Mutating a minibinder against a Metarhizium cell wall galactomannoprotein

The target is a cell wall galactomannoprotein from Metarhizium.

Target sequence: MQLKLLYLVTFVASVFAADPLATSVNGIAQDYDKLNQDITAWPGDYESCKSLVAEADVIAKALVNVKPPVTITSPDAATVKERQQAVQSLWKSIDAYLDIAIDVKFTVDQTQPSVKPMVLTAIEALQAGFLALSKSCLVVMTDEPSQVAFDQINHNMKRVYKLYTF

Starting binder sequence: SELEKMSYEELEELLAEKDEELEATNAENLKLFNAAVAEGGSVSEKVIRLKAAYQKTLNELLDVFDEIDAIEEEMEKKEEEAANQ

The two are predicted to dock like this:
Amino acid sequence: MQLKLLYLVTFVASVFAADPLATSVNGIAQDYDKLNQDITAWPGDYESCKSLVAEADVIAKALVNVKPPVTITSPDAATVKERQQAVQSLWKSIDAYLDIAIDVKFTVDQTQPSVKPMVLTAIEALQAGFLALSKSCLVVMTDEPSQVAFDQINHNMKRVYKLYTF
Amino acid sequence: SELEKMSYEELEELLAEKDEELEATNAENLKLFNAAVAEGGSVSEKVIRLKAAYQKTLNELLDVFDEIDAIEEEMEKKEEEAANQ
Repeated sequence: MQLKLLYLVTFVASVFAADPLATSVNGIAQDYDKLNQDITAWPGDYESCKSLVAEADVIAKALVNVKPPVTITSPDAATVKERQQAVQSLWKSIDAYLDIAIDVKFTVDQTQPSVKPMVLTAIEALQAGFLALSKSCLVVMTDEPSQVAFDQINHNMKRVYKLYTF
Repeated sequence: SELEKMSYEELEELLAEKDEELEATNAENLKLFNAAVAEGGSVSEKVIRLKAAYQKTLNELLDVFDEIDAIEEEMEKKEEEAANQ
């Protein structure tokens, strides 16, 4: 009874286990959505900005620490789709980030002068993190839709950087 | 693409035109920022209009950035092709 139940639990977990790479990318998308919410609620003061920068730094570190599985075999179609959906979710989060960055720029430029350098440092860290993520993920996510999605994500991150250098 | 059909010299001329457009758009953006700051609080109709115009120029800057990047990428491709001949 217990041995059969252990096999059943192990088998069910194996069948329904989400792909670790897709799980990591989805987690980053969720963390970025929270950052987007917190930026939207930002009153424009220096002390709250430090908290936002710390939140962005955690995300930047998570981006560089994603480790695609070492494998000699191509992933099956279900795994490819799960990864594509995760990258699509991330792309939506970064589209929203671009819109929010445009909306908040007036406040960043109007508030005390020490805020903009902190914001720009965080933007640079996030952009570098997304470049690292795309380099590591595209080794194993070789399909054209994933390449397009990462190109668009990195393009929007570059847009936010360029915008904040003015 | 239209850029792939252009010669390197045509791309240089287009890049110079887009650099001038970037400078003009940034100058308008800064003018609108300074005007909005000079009007003070965010509740007046004039400040709301100035901030909306400012936001529009930010989007125009993004479009010009994209165009410059595309021109520079095509110029780099042509330079690499010439270096490999």

All structures and effects on binding described here are computed predictions, not laboratory measurements.

The first round changes the binder's Leu62 to Trp, and the variant is predicted to bind far less strongly. Leucine, on helix 2, rests against the target's Ile102, Arg159 and Leu163. With tryptophan, no reliable complex emerges, which suggests that the ring is too bulky for this spot. Leu62 stays.

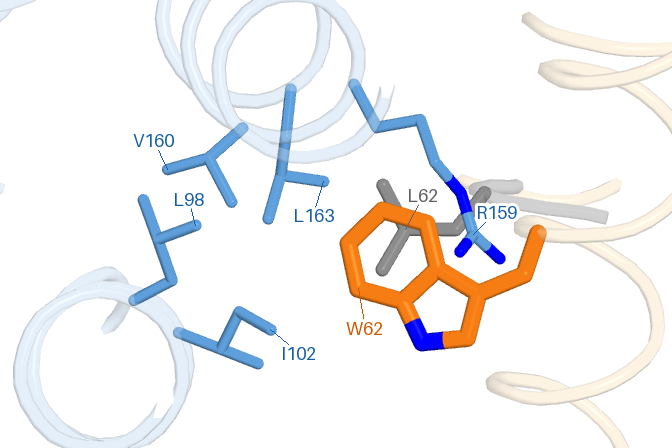
Leu62 to Trp near target Ile102, Arg159 and Leu163, with the old side chain gray, the new one orange and target residues blue. In every panel, a dashed line is a polar contact in that particular model; the description keeps to bonds found in a majority of the models.

Round two pairs Asp66 to Asn with Asp69 to Tyr. Calculations indicate that this strongly disfavors complex formation. Further along helix 2, Asp66 hydrogen-bonds to target His155 and forms a salt bridge with Arg159, while Asp69 pairs with target Lys158 and Lys162. The variant cannot be placed with confidence, plausibly because it gives up negative charge opposite a basic patch.

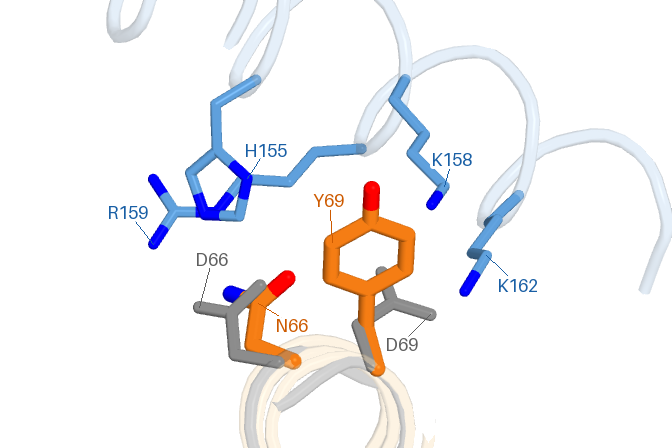
Asp66 to Asn and Asp69 to Tyr, overlaid on the earlier pose beside target His155, Lys158, Arg159 and Lys162.

Round three takes Phe65 to His, which is likely an improvement. Both rings lie against target Lys162 and Phe166. Binder Leu61 and Leu62 now reach Phe166 while Leu22 and Asn26 leave it, so the benefit may come from repacking nearby. This becomes the best design so far.

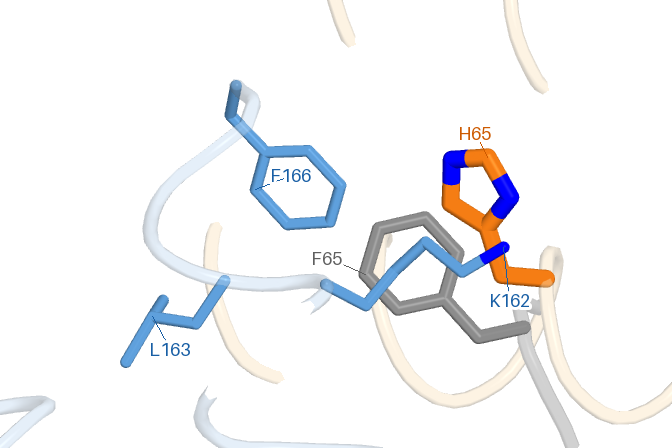
Phe65 to His beside target Lys162, Leu163 and Phe166.

Round four changes Asp69 to Phe, and the variant is expected to bind much less strongly. In the His65 design, Asp69 has no consistent target contact, and phenylalanine finds none either. The contacts do not explain the drop.

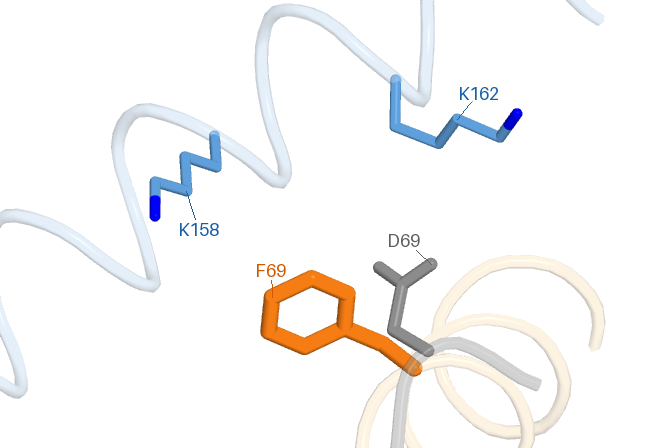
Asp69 to Phe with target Lys158 and Lys162.

Round five combines Val37 to Ile on helix 1 with Tyr54 to Phe on helix 2. By calculation, the pair disfavors binding. Position 37 touches target Phe106 and Gln110 either way. Phe54 still meets Phe106 but lacks the hydroxyl that bonds to target Asp109, a possible cause that this pairing cannot isolate.

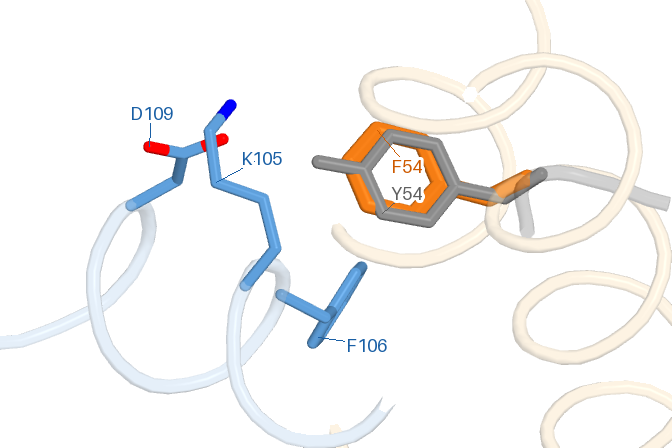
Tyr54 to Phe beside target Lys105, Phe106 and Asp109.

In round six, Tyr54 to Asn with Leu61 to Tyr is likely a major setback. Tyr54 engages target Phe106 and Asp109, and Leu61 leans on target Phe166, but the variant has no dependable bound arrangement. Losing the ring at 54, crowding at 61, or both could be responsible.

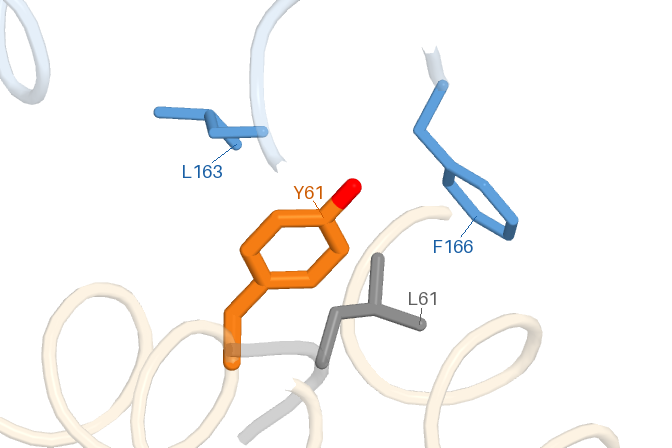
Leu61 to Tyr near target Leu163 and Phe166.

Round seven changes Tyr54 to Leu and Gln55 to Leu, and predicted binding is far weaker. Gln55 ordinarily sits against target Ile102, and the new contacts are too uncertain to read. Leucine offers neither tyrosine's ring nor its hydroxyl, so hydrophobicity alone may be insufficient here.

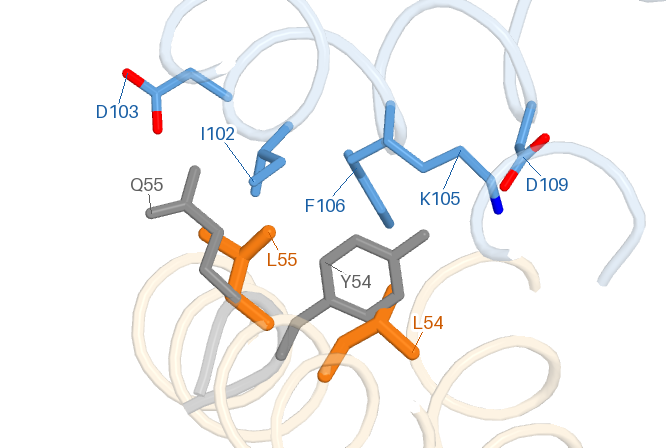
Tyr54 to Leu and Gln55 to Leu near target Ile102, Phe106 and Asp109.

Round eight joins Leu62 to Val with Asp66 to Met. Calculations indicate that the complex is much less favored. Valine keeps leucine's target neighbors, Arg159, Lys162, Leu163 and Phe166. Methionine replaces the hydrogen bond and salt bridge of Asp66 with simple packing, and new polar contacts from binder Asn59 and Asp69 apparently fail to compensate.

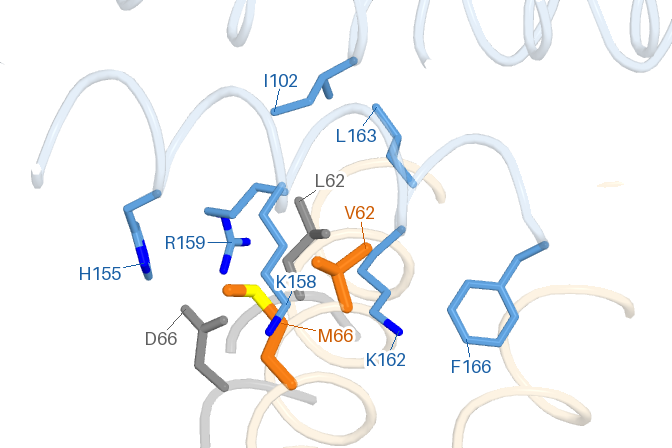
Leu62 to Val and Asp66 to Met among target His155, Arg159, Leu163 and Phe166.

In round nine, Phe33 to Ile with His65 to Arg is likely a wash. On helix 1, isoleucine preserves contact with target Phe106 and Asp109. Arg65 leaves target Phe166 and puts a positive charge close to Lys162, while binder Leu22 and Asn26 return to Phe166. Gains and losses may cancel, and neither mutation is kept.

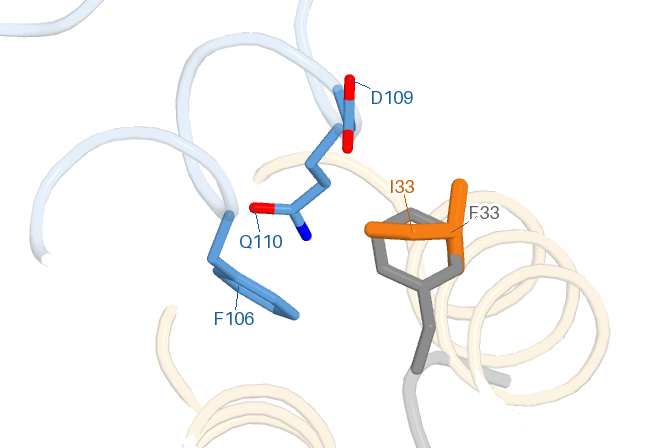
Phe33 to Ile beside target Phe106, Asp109 and Gln110.

Round ten changes Asp66 to Gln, and the variant is predicted to bind far less strongly. Glutamine can hydrogen-bond to target Arg159, but the salt bridge and the bond to target His155 disappear. As a lone mutation, it gives the clearest sign that aspartate's charge, and perhaps its short reach, matters here.

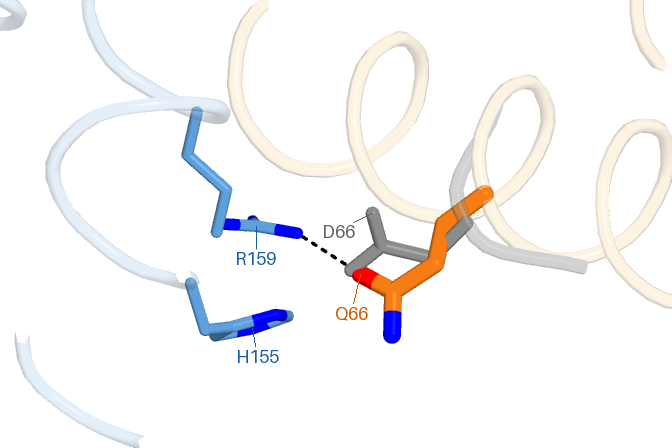
Asp66 to Gln with target His155 and Arg159.

Round eleven pairs Leu62 to Arg with Asp63 to Glu. The calculations weigh heavily against this complex. Asp63 forms a salt bridge with target Arg159, which Leu62 also touches. The variant finds no convincing placement, perhaps because Arg62 brings positive charge into a largely nonpolar site beside that arginine.

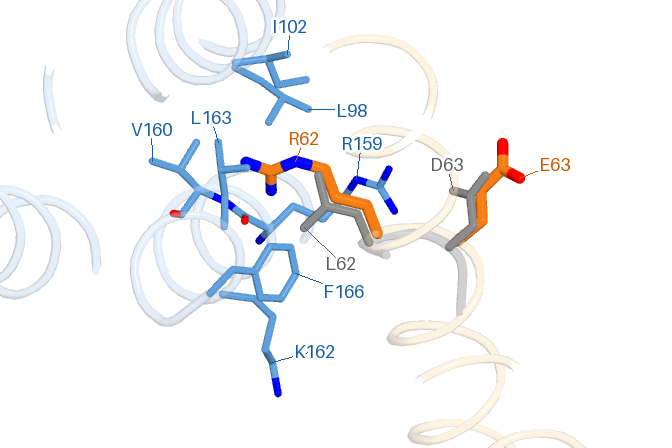
Leu62 to Arg and Asp63 to Glu, overlaid on the earlier pose near target Ile102, Arg159 and Leu163.

In round twelve, Leu61 to Met with His65 to Ile is likely an improvement. Met61 keeps target Phe166 and adds Leu163, while Ile65 keeps target Lys162 and trades Phe166 for Arg159 and Leu163. Binder Leu22 and Asn26 regain Phe166, and Tyr54 moves its hydrogen bond from target Asp109 to the Phe106 backbone. Fuller nonpolar coverage of Leu163 may explain the gain, though neither mutation can be credited alone. Both carry forward in the best design so far.

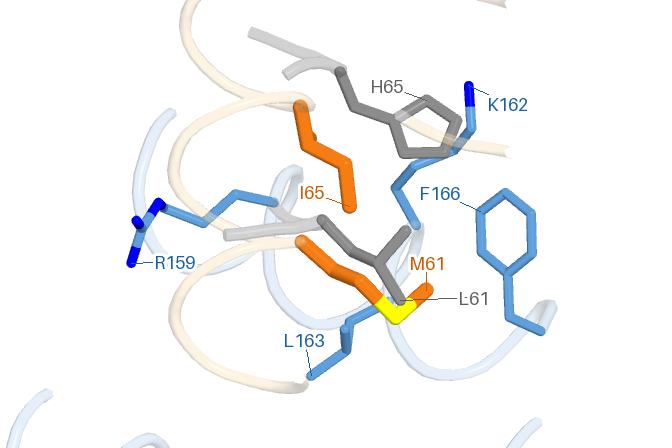
Leu61 to Met and His65 to Ile beside target Arg159, Lys162, Leu163 and Phe166.

Round thirteen changes Leu58 to Pro and Leu62 to Val, and the variant is expected to bind much more weakly. Both leucines contact target Ile102 and Leu163, and without them the bound position is uncertain. Proline may distort helix 2, and the shorter valine may fill its space less well.

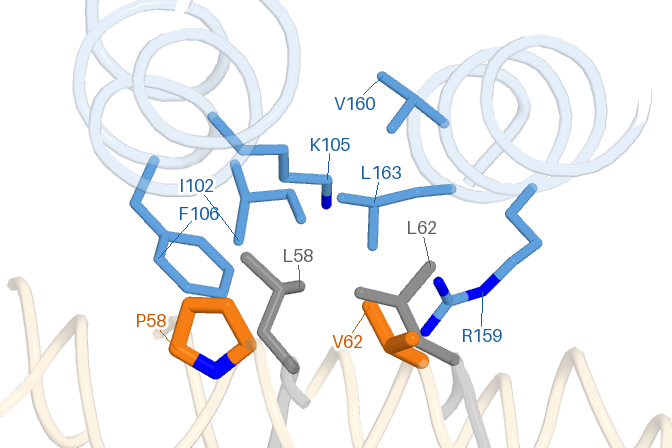
Leu58 to Pro and Leu62 to Val near target Ile102, Lys105, Arg159 and Leu163.

Round fourteen takes Asn26 to Ser, which calculations find neutral toward complex formation. The smaller serine touches target Phe166 from helix 1 as asparagine does, so the amide seems dispensable. The design retains Asn26.

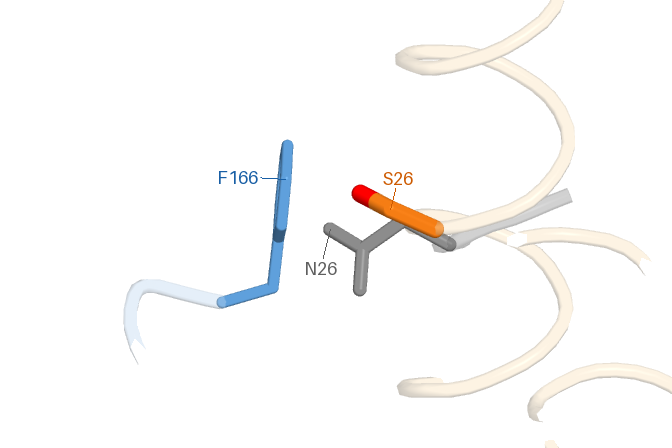
Asn26 to Ser beside target Phe166.

In round fifteen, Asn26 to Thr likely makes little difference. The branched threonine also meets target Phe166, suggesting that various small polar residues can serve here. It is not adopted.

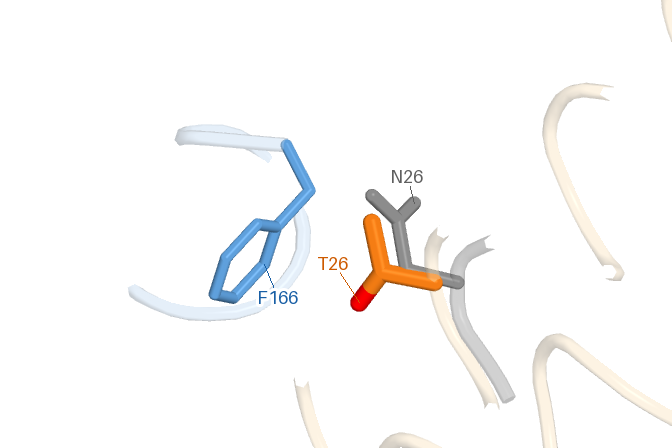
Asn26 to Thr beside target Phe166.

Round sixteen combines Leu62 to Phe with Asp69 to Glu, and modelled binding is far weaker. Leu62 nestles among target Ile102, Arg159 and Leu163, and Asp69 now pairs with target Lys158. The variant yields no trustworthy complex. An oversized ring at 62 would fit the tryptophan result, although the longer acid at 69 may contribute.

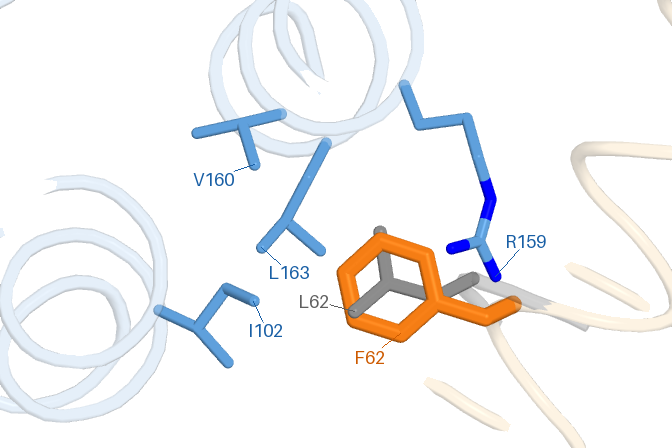
Leu62 to Phe among target Ile102, Arg159, Val160 and Leu163.

Round seventeen pairs Leu58 to Glu with Asp63 to Gly. Calculations indicate roughly no effect on complex formation. Glu58 loses target Lys105 but still touches Ile102 and Leu163, presumably through its nonpolar stem. Position 63 only grazes target Arg159 either way. Binder Tyr54 and Gln55 lose their hydrogen bonds to the target backbone at no evident net cost. Neither mutation is kept.

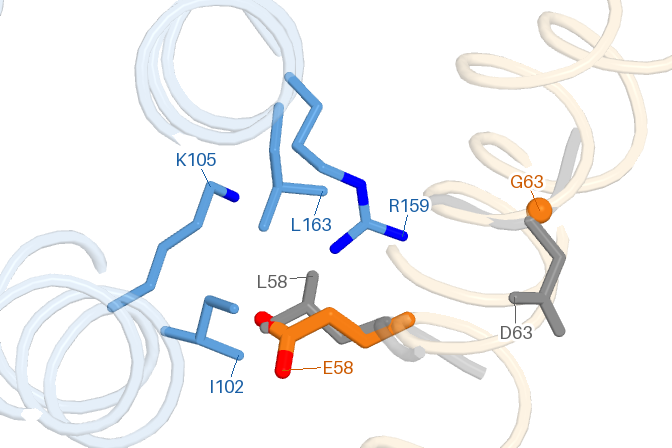
Leu58 to Glu and Asp63 to Gly near target Ile102, Lys105, Arg159 and Leu163.

The best design overall comes from round twelve and is predicted to be far better than the start. Its net mutations are Leu61 to Met and Phe65 to Ile.

Final binder sequence: SELEKMSYEELEELLAEKDEELEATNAENLKLFNAAVAEGGSVSEKVIRLKAAYQKTLNEMLDVIDEIDAIEEEMEKKEEEAANQ

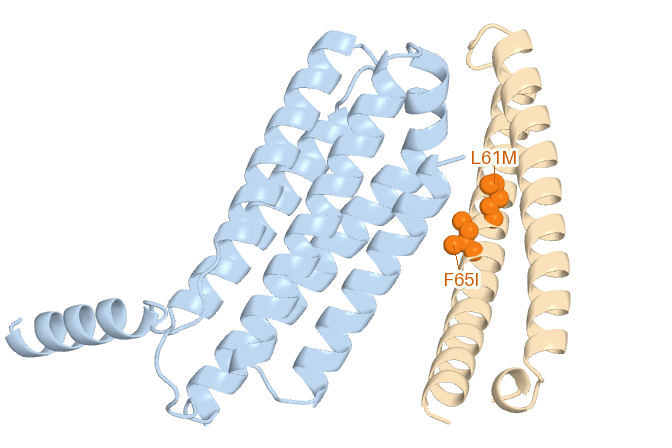
The final complex, with the target pale blue, the binder pale orange, and the changed side chains Met61 and Ile65 as orange spheres.

For this target, the predictions favor a helix that lays nonaromatic, hydrophobic side chains across the target's Ile102, Leu163 and Phe166. On the binder, that means leucine at 62, with methionine at 61 and isoleucine at 65 taken together. At one end, they favor Asp66 facing target His155 and Arg159, and Asp69 near target Lys158. At the other, they favor Tyr54 against target Phe106, although it is only ever replaced alongside another mutation.

Binder position 26 accepts small polar residues, and Ile33, Glu58 and Gly63 are tolerated in the pairs tried. The predictions argue against removing the charge at 66 or placing aromatic rings at 62 or 69. They also disfavor the combinations that carry valine or arginine at 62, tyrosine at 61, or proline at 58.